# Reading a minibinder's interface with an actinomycete cyclase

The starting design is an 89-residue helical minibinder that rests its second helix against the target, a cyclase from Actinomycetes.

Target sequence: MPILRVQHSVPSFDTWKQLFDRDPIDRKRSGVRHYWIRRGVADPAMVMVDLEFAEFDEAEEFRHRLHGLWAGPAHPLVQDPQTWIIETVESVEL

Starting design: SELEKLREAFRELFKKLFGENAESAFAVFEILAPELTGGDESKIFQPETIKKVASKQPNEDMKEKFLEIAELSKNKGPEEISEIAEELN

Modelled complex:
């Protein structure tokens, strides 16, 4: 399953999280099946989000919408946003 | 409540000026405006608060849309703002 990996800094985690929770793109309708929010331990302003999709085209479309959001009204809430579409090659519980 | 009526009128105005981006623009506005007013709900939709949100936008097109909302809504109640929104298309 393709994962859209998102990385950016946030001037305020709580402000960013309010926008995330408002879900203006609609993650469920967009095909997101699972997501993880992670923060830097040494740098709590660094945020990483992984979003799991069934299909590559769903991940690419959501990626496009996210970049549109960050280029527009949400620009003040994030810094230096980057995205990748990745796949899980191996997952092992030890 | 009067605040809820005002909120819905502004939502309609955002729909007209931002089009497909209205949901995102209004969500961002509702998050930033309380922070800029120190939590004073009576000031969220004031022209000066809207102008402060405009000043944080990344480009002139976004700034101009927020500034236009401030101007169109200045000294107007919810019913007048809704009428303005209906006439914009």
């Amino acid at each position: 399953m393709p994962i859209l990996r998102v990385q950016h800094s946030v001037p305020s985690f709580d402000t960013w999280k309010q926008l995330f929770d408002r879900d203006p793109i609609d993650r469920k309708r967009s095909g997101v099946r699972h997501y993880w929010i992670r923060r830097g331990v040494a740098d709590p302003a660094m945020v990483m989000v992984d979003l799991e999709f069934a299909e590559f085209d769903e991940a690419e479309e959501f990626r496009h919408r996210l970049h549109g959001l960050w280029a527009g009204p949400a620009h003040p809430l994030v810094q230096d946003p980057q995205t990748w579409i990745i796949e899980t090659v191996e997952s092992v519980e030890l | 409540s009067e605040l809820e009526k005002l909120r819905e009128a502004f939502r309609e105005l955002f729909k007209k000026l931002f089009g497909e981006n209205a949901e995102s623009a209004f969500a961002v506005f509702e998050i930033l405006a309380p922070e800029l007013t120190g939590g004073d709900e009576s000031k969220i939709f004031q022209p000066e608060t809207i102008k402060k949100v405009a000043s944080k936008q990344p480009n002139e097109d976004m700034k101009e849309k927020f500034l236009e909302i401030a101007e169109l809504s200045k000294n107007k109640g919810p019913e007048e703002i809704s009428e303005i929104a209906e006439e914009l298309n």

Along helix 2, binder V28, I31 and L32 meet a largely nonpolar surface that includes target L19, P73 and L77. Binder E30 forms a salt bridge with target R22, and binder E35 hydrogen-bonds to target T15. Binder K56, P58 and M62 lie against the target stretch from G72 to P76.

All structures here, and all verdicts on binding, come from computation rather than measurement. Each trial alters the best design so far, called the parent.

## I31->Q

Binder I31, in helix 2, nestles against target T15, Q18 and L19. For binding, is the I31->Q variant an upgrade or a downgrade?

A large predicted downgrade. The variant cannot be placed reliably on the target, so its contacts are unknown. A polar amide probably makes a poor substitute for branched hydrocarbon beside a leucine. The parent keeps I31.

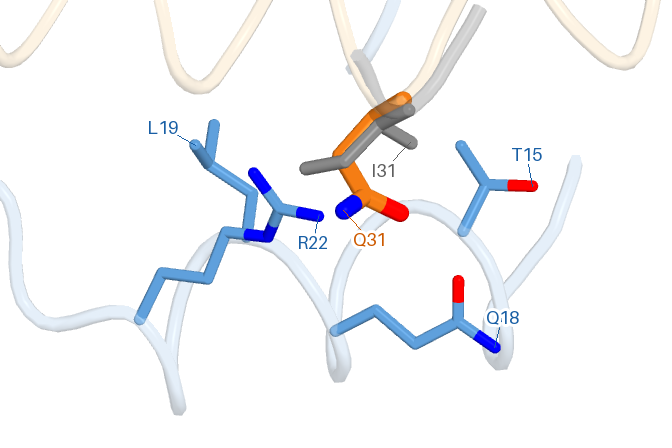
I31->Q beside target T15, Q18, L19 and R22, with the old side chain gray, the new one orange and target residues blue. The close-ups each come from a single predicted structure, whose polar contacts are dashed; only those that persist from model to model count as bonds in the text.

## Q57->I

Binder loop residue Q57 only grazes target G72, P73 and P76. Does Q57->I cost us anything in binding?

Yes, predicted binding falls, and Q57 stays. Isoleucine finds no lasting contact, and binder E35 stops packing against target T15. A side chain that branches next to the backbone may fit this loop poorly.

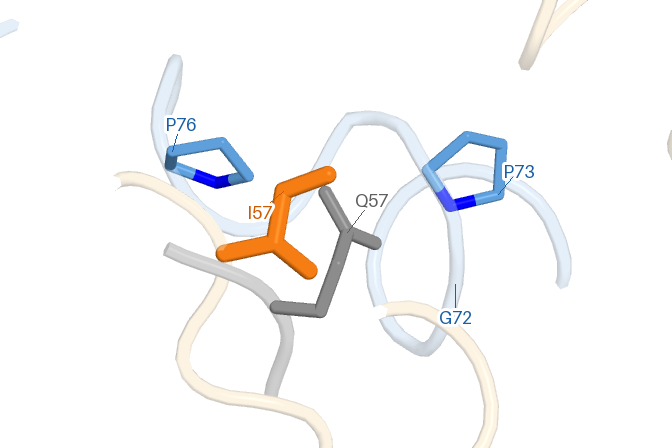
Q57->I with target G72, P73 and P76.

## A25->V

Consider A25->V, where the binder's helix 2 touches target P73. Does it raise, lower or preserve binding?

It preserves modelled binding, and the parent stands. Valine touches the same proline, while binder E23 and M62 lose contact with target P24 and G72, respectively. The extra bulk seems to offer no net benefit.

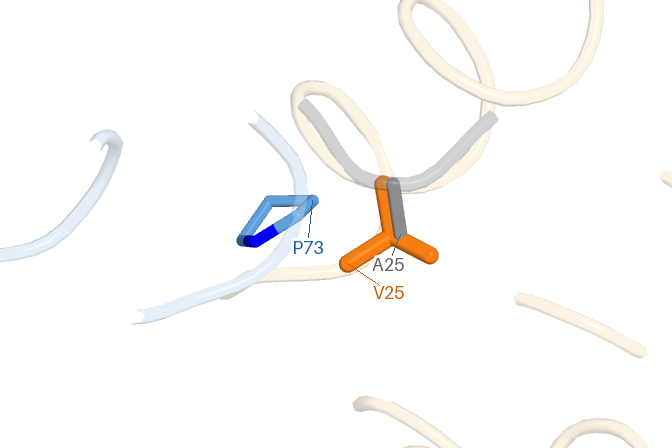
A25->V beside target P73.

## S24->A

Binder S24, in helix 2, brushes target P24, L69 and P73. Would you say S24->A favors or disfavors binding?

It favors predicted binding and is carried forward. Alanine settles against target P24 and L69. Burying a hydroxyl without a hydrogen-bond partner is costly, so a simple methyl probably suits these nonpolar neighbors better. Alanine is also the better helix former.

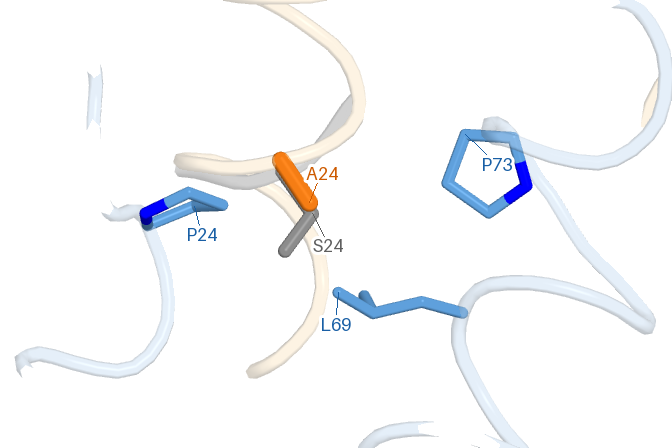
S24->A with target P24, L69 and P73.

## A27->E

Binder A27, in helix 2, lies against target R22. Is the A27->E variant an upgrade or a downgrade for binding?

A computed downgrade, so A27 remains. Glutamate does form a salt bridge with target R22, but binder E30 loses its packing there. The two neighboring carboxylates may repel each other while competing for one arginine.

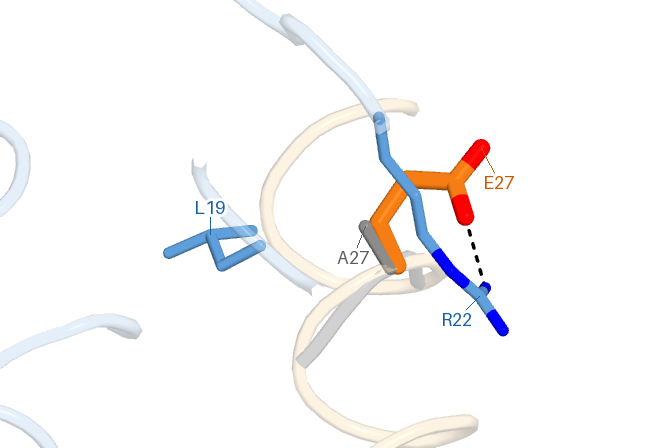
A27->E near target L19 and R22.

## P58->E

Binder loop residue P58 rests on target G72 and H75. Does P58->E cost us any binding?

No, it gains predicted binding, and this variant becomes the parent. Glutamate still touches target H75, while binder Q57 and N59 gain hydrogen bonds to the target backbone at P73 and A71, respectively. Binder M62 also reaches target P73. Removing the rigid proline may let this parent's loop settle differently.

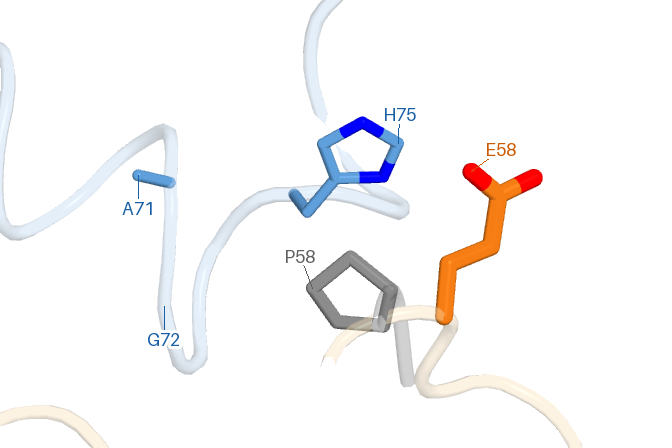
P58->E with target A71, G72 and H75.

## I31->M

Consider I31->M, at the helix 2 position facing target T15, Q18 and L19. Is binding raised, lowered or preserved?

Sharply lowered in the prediction, and I31 is retained. Methionine touches the same three residues, but binder L32 leaves target L77, and binder E35 loses its hydrogen bond to target T15. Glutamine and methionine are both longer and more flexible than isoleucine, suggesting that compact shape matters and hydrophobicity alone is insufficient.

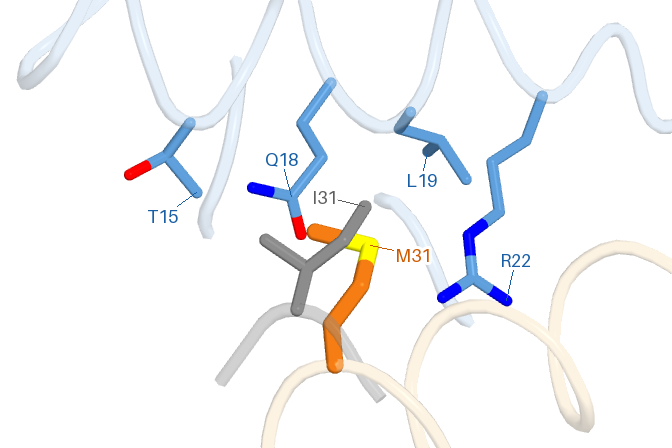
I31->M among target T15, Q18, L19 and R22.

## F29->Q

Binder F29 sits in helix 2 without consistently touching the target. Does F29->Q favor or disfavor binding?

It favors computed binding and joins the parent. Glutamine makes no regular target contact either, and binder V28 loses its packing against target L19. The contacts do not explain this gain; an effect within the binder's own fold is possible.

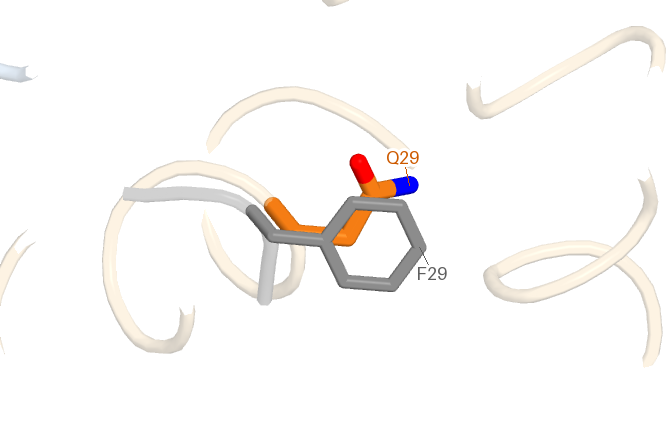
F29->Q, with no target residue near enough to draw.

## P34->L + M62->T

Binder P34, in helix 2, has no stable target contact, while binder M62, in helix 4, touches target G72 and P73. Is P34->L + M62->T an upgrade or a downgrade for binding?

A predicted upgrade, and both replacements are kept. Leucine stays off the target, and threonine retains target P73. Binder E20 gains a salt bridge to target R65, and binder N21 meets target L69, though binder V28 and N59 each lose a contact. Removing a proline could regularize helix 2, but neither replacement can be credited alone.

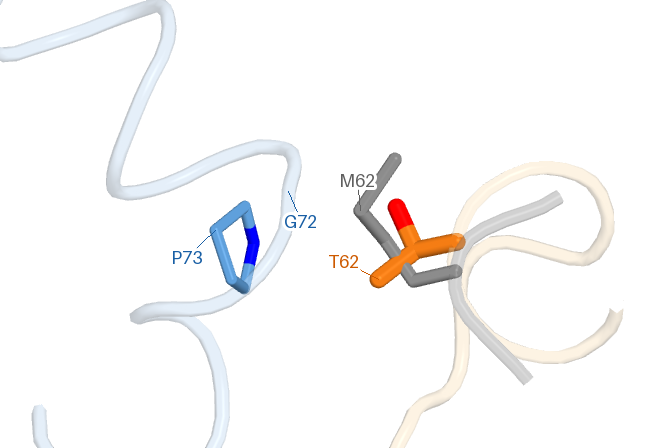
M62->T beside target G72 and P73.

## T62->Y

Binder T62 now leans on target P73 from helix 4. Does T62->Y cost us anything?

Yes, modelled binding weakens, so T62 stays. Tyrosine touches target G72 and P73, and binder V28 and N59 recover the contacts just lost, but binder Q57 no longer packs against target P73. The large ring may crowd that loop; added contacts need not mean a better fit.

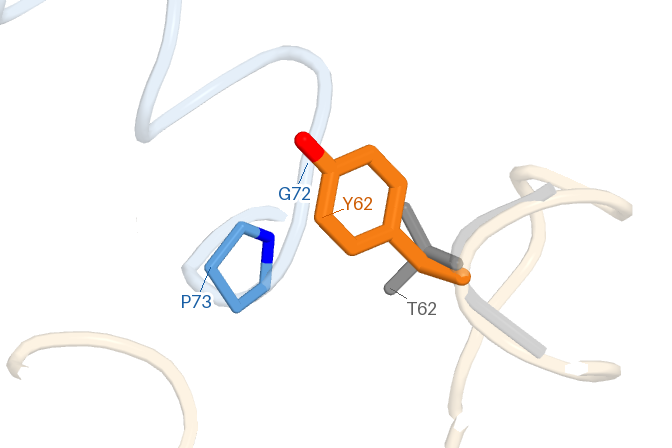
T62->Y with target G72 and P73.

## A24->R

Consider A24->R, replacing the helix 2 methyl tucked against target P24 and L69. Does it raise, lower or preserve binding?

It greatly lowers predicted binding, and A24 remains. Arginine keeps both contacts but brings positive charge near target R65. Binder E20 loses its salt bridge there, and binder N21 leaves target L69. Repulsion and bulk probably both contribute.

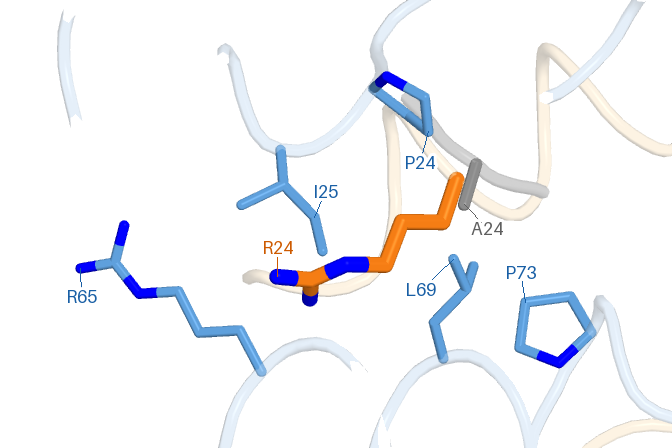
A24->R among target P24, I25, R65, L69 and P73.

## E58->P

Binder loop residue E58 contacts target H75. Does E58->P, which restores the starting residue, favor or disfavor binding?

It is predicted to do neither, and the parent keeps E58. Proline also touches target H75, and the other contacts hold. The earlier advantage of glutamate thus seems to depend on the surrounding sequence, which has since changed.

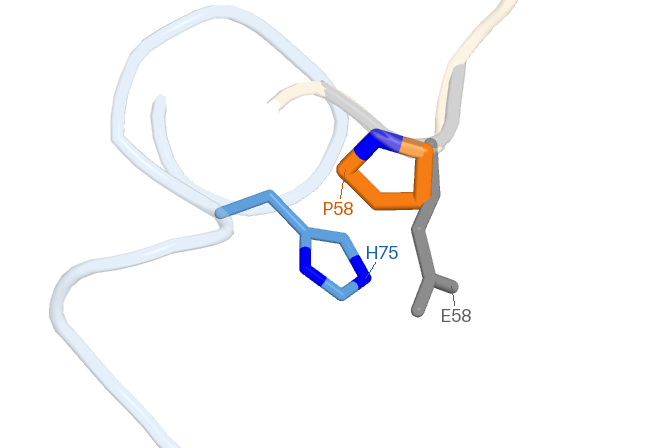
E58->P beside target H75.

## Q57->Y

In the binder's loop, Q57 now lies against target P73 and P76 and hydrogen-bonds to the P73 backbone. Is the Q57->Y variant an upgrade or a downgrade?

Neither; for computed binding it is a sideways move, so Q57 stays. Tyrosine reproduces those interactions, while binder A24 gains a contact and binder L32, E58 and T62 each lose one. Tyrosine's side chain can donate a hydrogen bond, which may help it serve where isoleucine, in an earlier parent, does not.

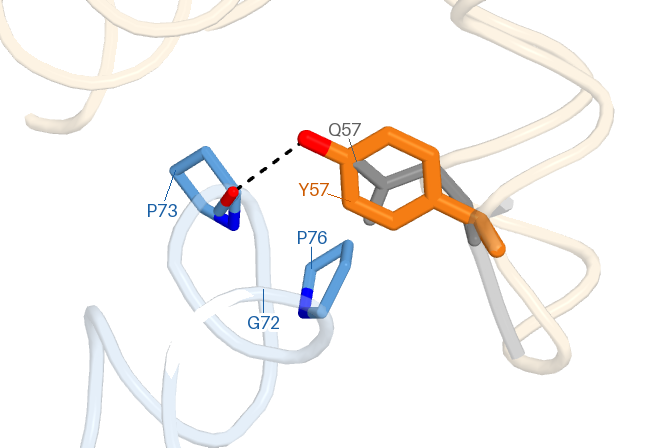
Q57->Y with target G72, P73 and P76.

## E20->L

Binder loop residue E20 lies along target R65 and forms a salt bridge with it. Does E20->L cost us any binding?

No cost; predicted binding holds, and the parent is unchanged. Leucine packs against target R65 and hydrogen-bonds to it through the binder backbone. These interactions may compensate for the missing charge pair.

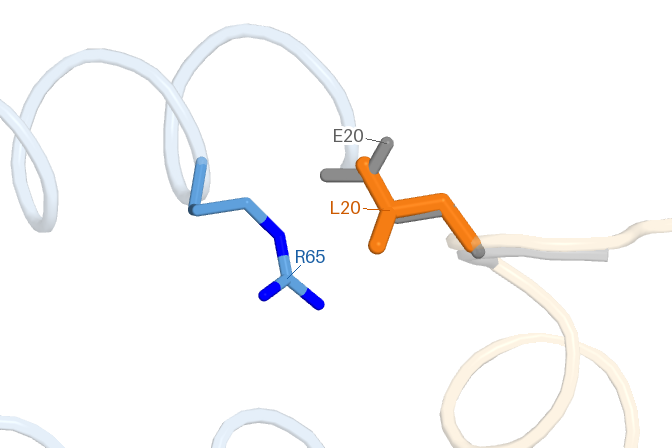
E20->L beside target R65.

## E30->R + Q57->D

Binder E30, in helix 2, pairs with target R22, while binder loop residue Q57 engages target P73 and P76. Consider E30->R + Q57->D. Is binding raised, lowered or preserved?

Modelled binding drops steeply, and neither replacement is kept. Arginine puts like charge beside target R22. Aspartate retains only target P76 and, when charged, cannot donate a hydrogen bond to a backbone carbonyl. Binder K56 and E58 also lose contacts, although binder N59 regains its hydrogen bond. Either replacement, or both, could be responsible.

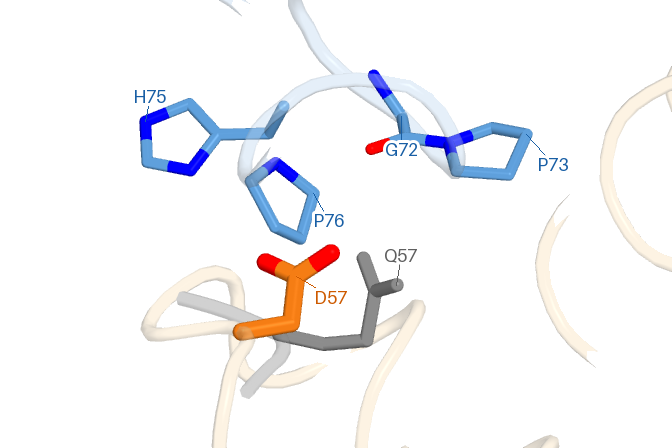
Q57->D with target G72, P73, H75 and P76.

## K56->L

Binder K56, in helix 3, rests against target P76. Would K56->L favor or disfavor binding?

Neither, by the prediction, so K56 stays. Leucine makes the same contact, suggesting that the proline ring needs only some hydrocarbon to lean on, which lysine's long chain already supplies.

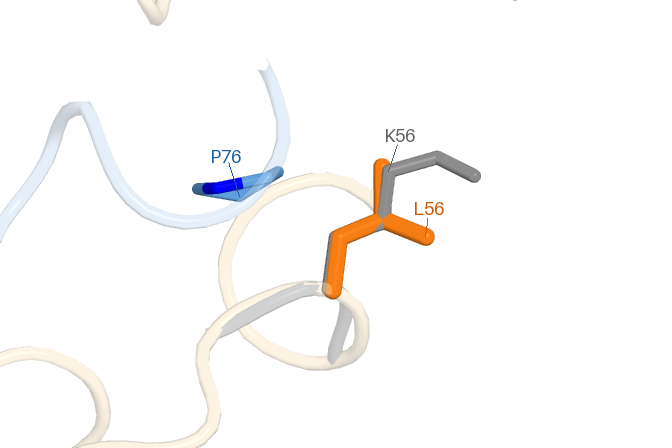
K56->L beside target P76.

## N59->D

Binder loop residue N59 only skims target A71 in this parent. For binding, is N59->D an upgrade or a downgrade?

A predicted sideways move, and N59 remains. Aspartate touches target A71 just as lightly. At this edge of the interface, water can probably accommodate the added charge.

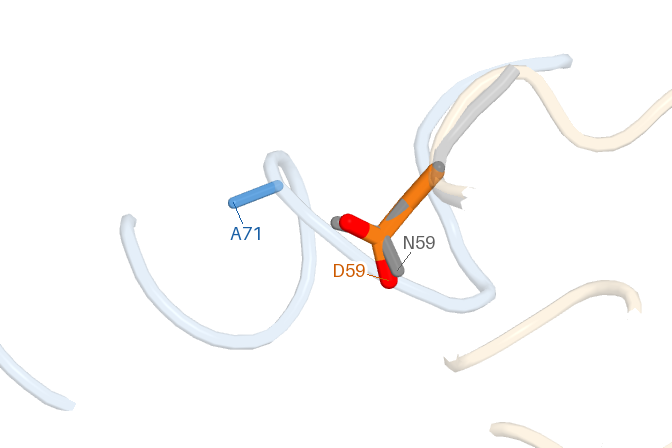
N59->D near target A71.

## E64->K

Binder E64, in helix 4, has no persistent contact with the target. Does E64->K cost us anything in binding?

No, computed binding holds, and the parent stands. Lysine likewise finds no target partner, so the reversed charge is probably too remote to matter.

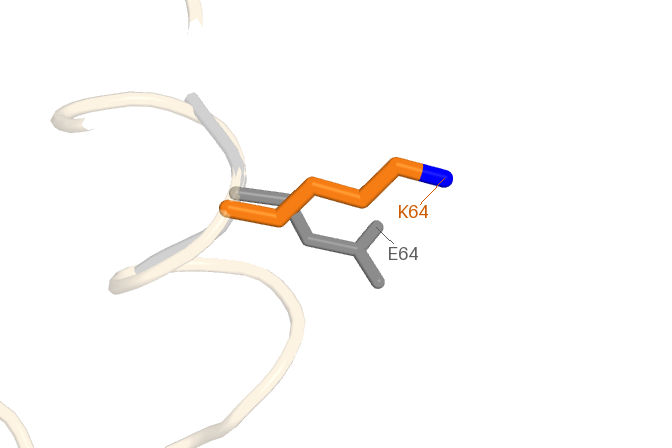
E64->K, with no target residue close enough to show.

## The resulting design and what the target wants

The best design overall carries S24->A + F29->Q + P34->L + P58->E + M62->T, and its predicted binding is far better than that of the start.

Final design: SELEKLREAFRELFKKLFGENAEAAFAVQEILALELTGGDESKIFQPETIKKVASKQENEDTKEKFLEIAELSKNKGPEEISEIAEELN

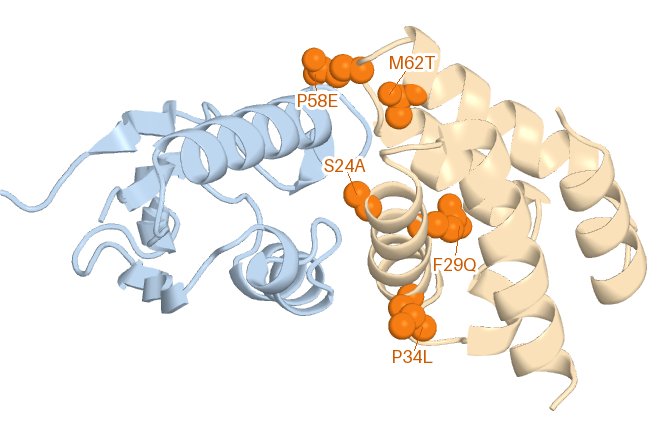
The whole final complex, with the target pale blue, the binder pale orange and side chains that differ from the start as orange spheres.

The predictions favor a binder whose helix 2 presents compact nonpolar side chains: isoleucine at 31 against target Q18 and L19, and alanine at 24 against target P24 and L69. Binder V28 and L32 extend this surface to target L77, flanked by binder E30 pairing with target R22 and binder E35 bonding to target T15, though none of those four is varied alone.

Along target P73 to P76, the predictions favor a side chain at binder 57 that can both pack and donate a hydrogen bond, such as glutamine or tyrosine. They also favor binder Q29, for unclear reasons, and binder L34 and T62 as a pair. Binder positions 20, 25, 56, 59 and 64 tolerate the alternatives tried, as does 58 in the final background.

The binder choices to avoid, by these predictions, are longer flexible side chains at 31, bulky positive charge at 24, a second acid beside target R22 at 27, isoleucine at 57, tyrosine at 62, and arginine at 30 combined with aspartate at 57.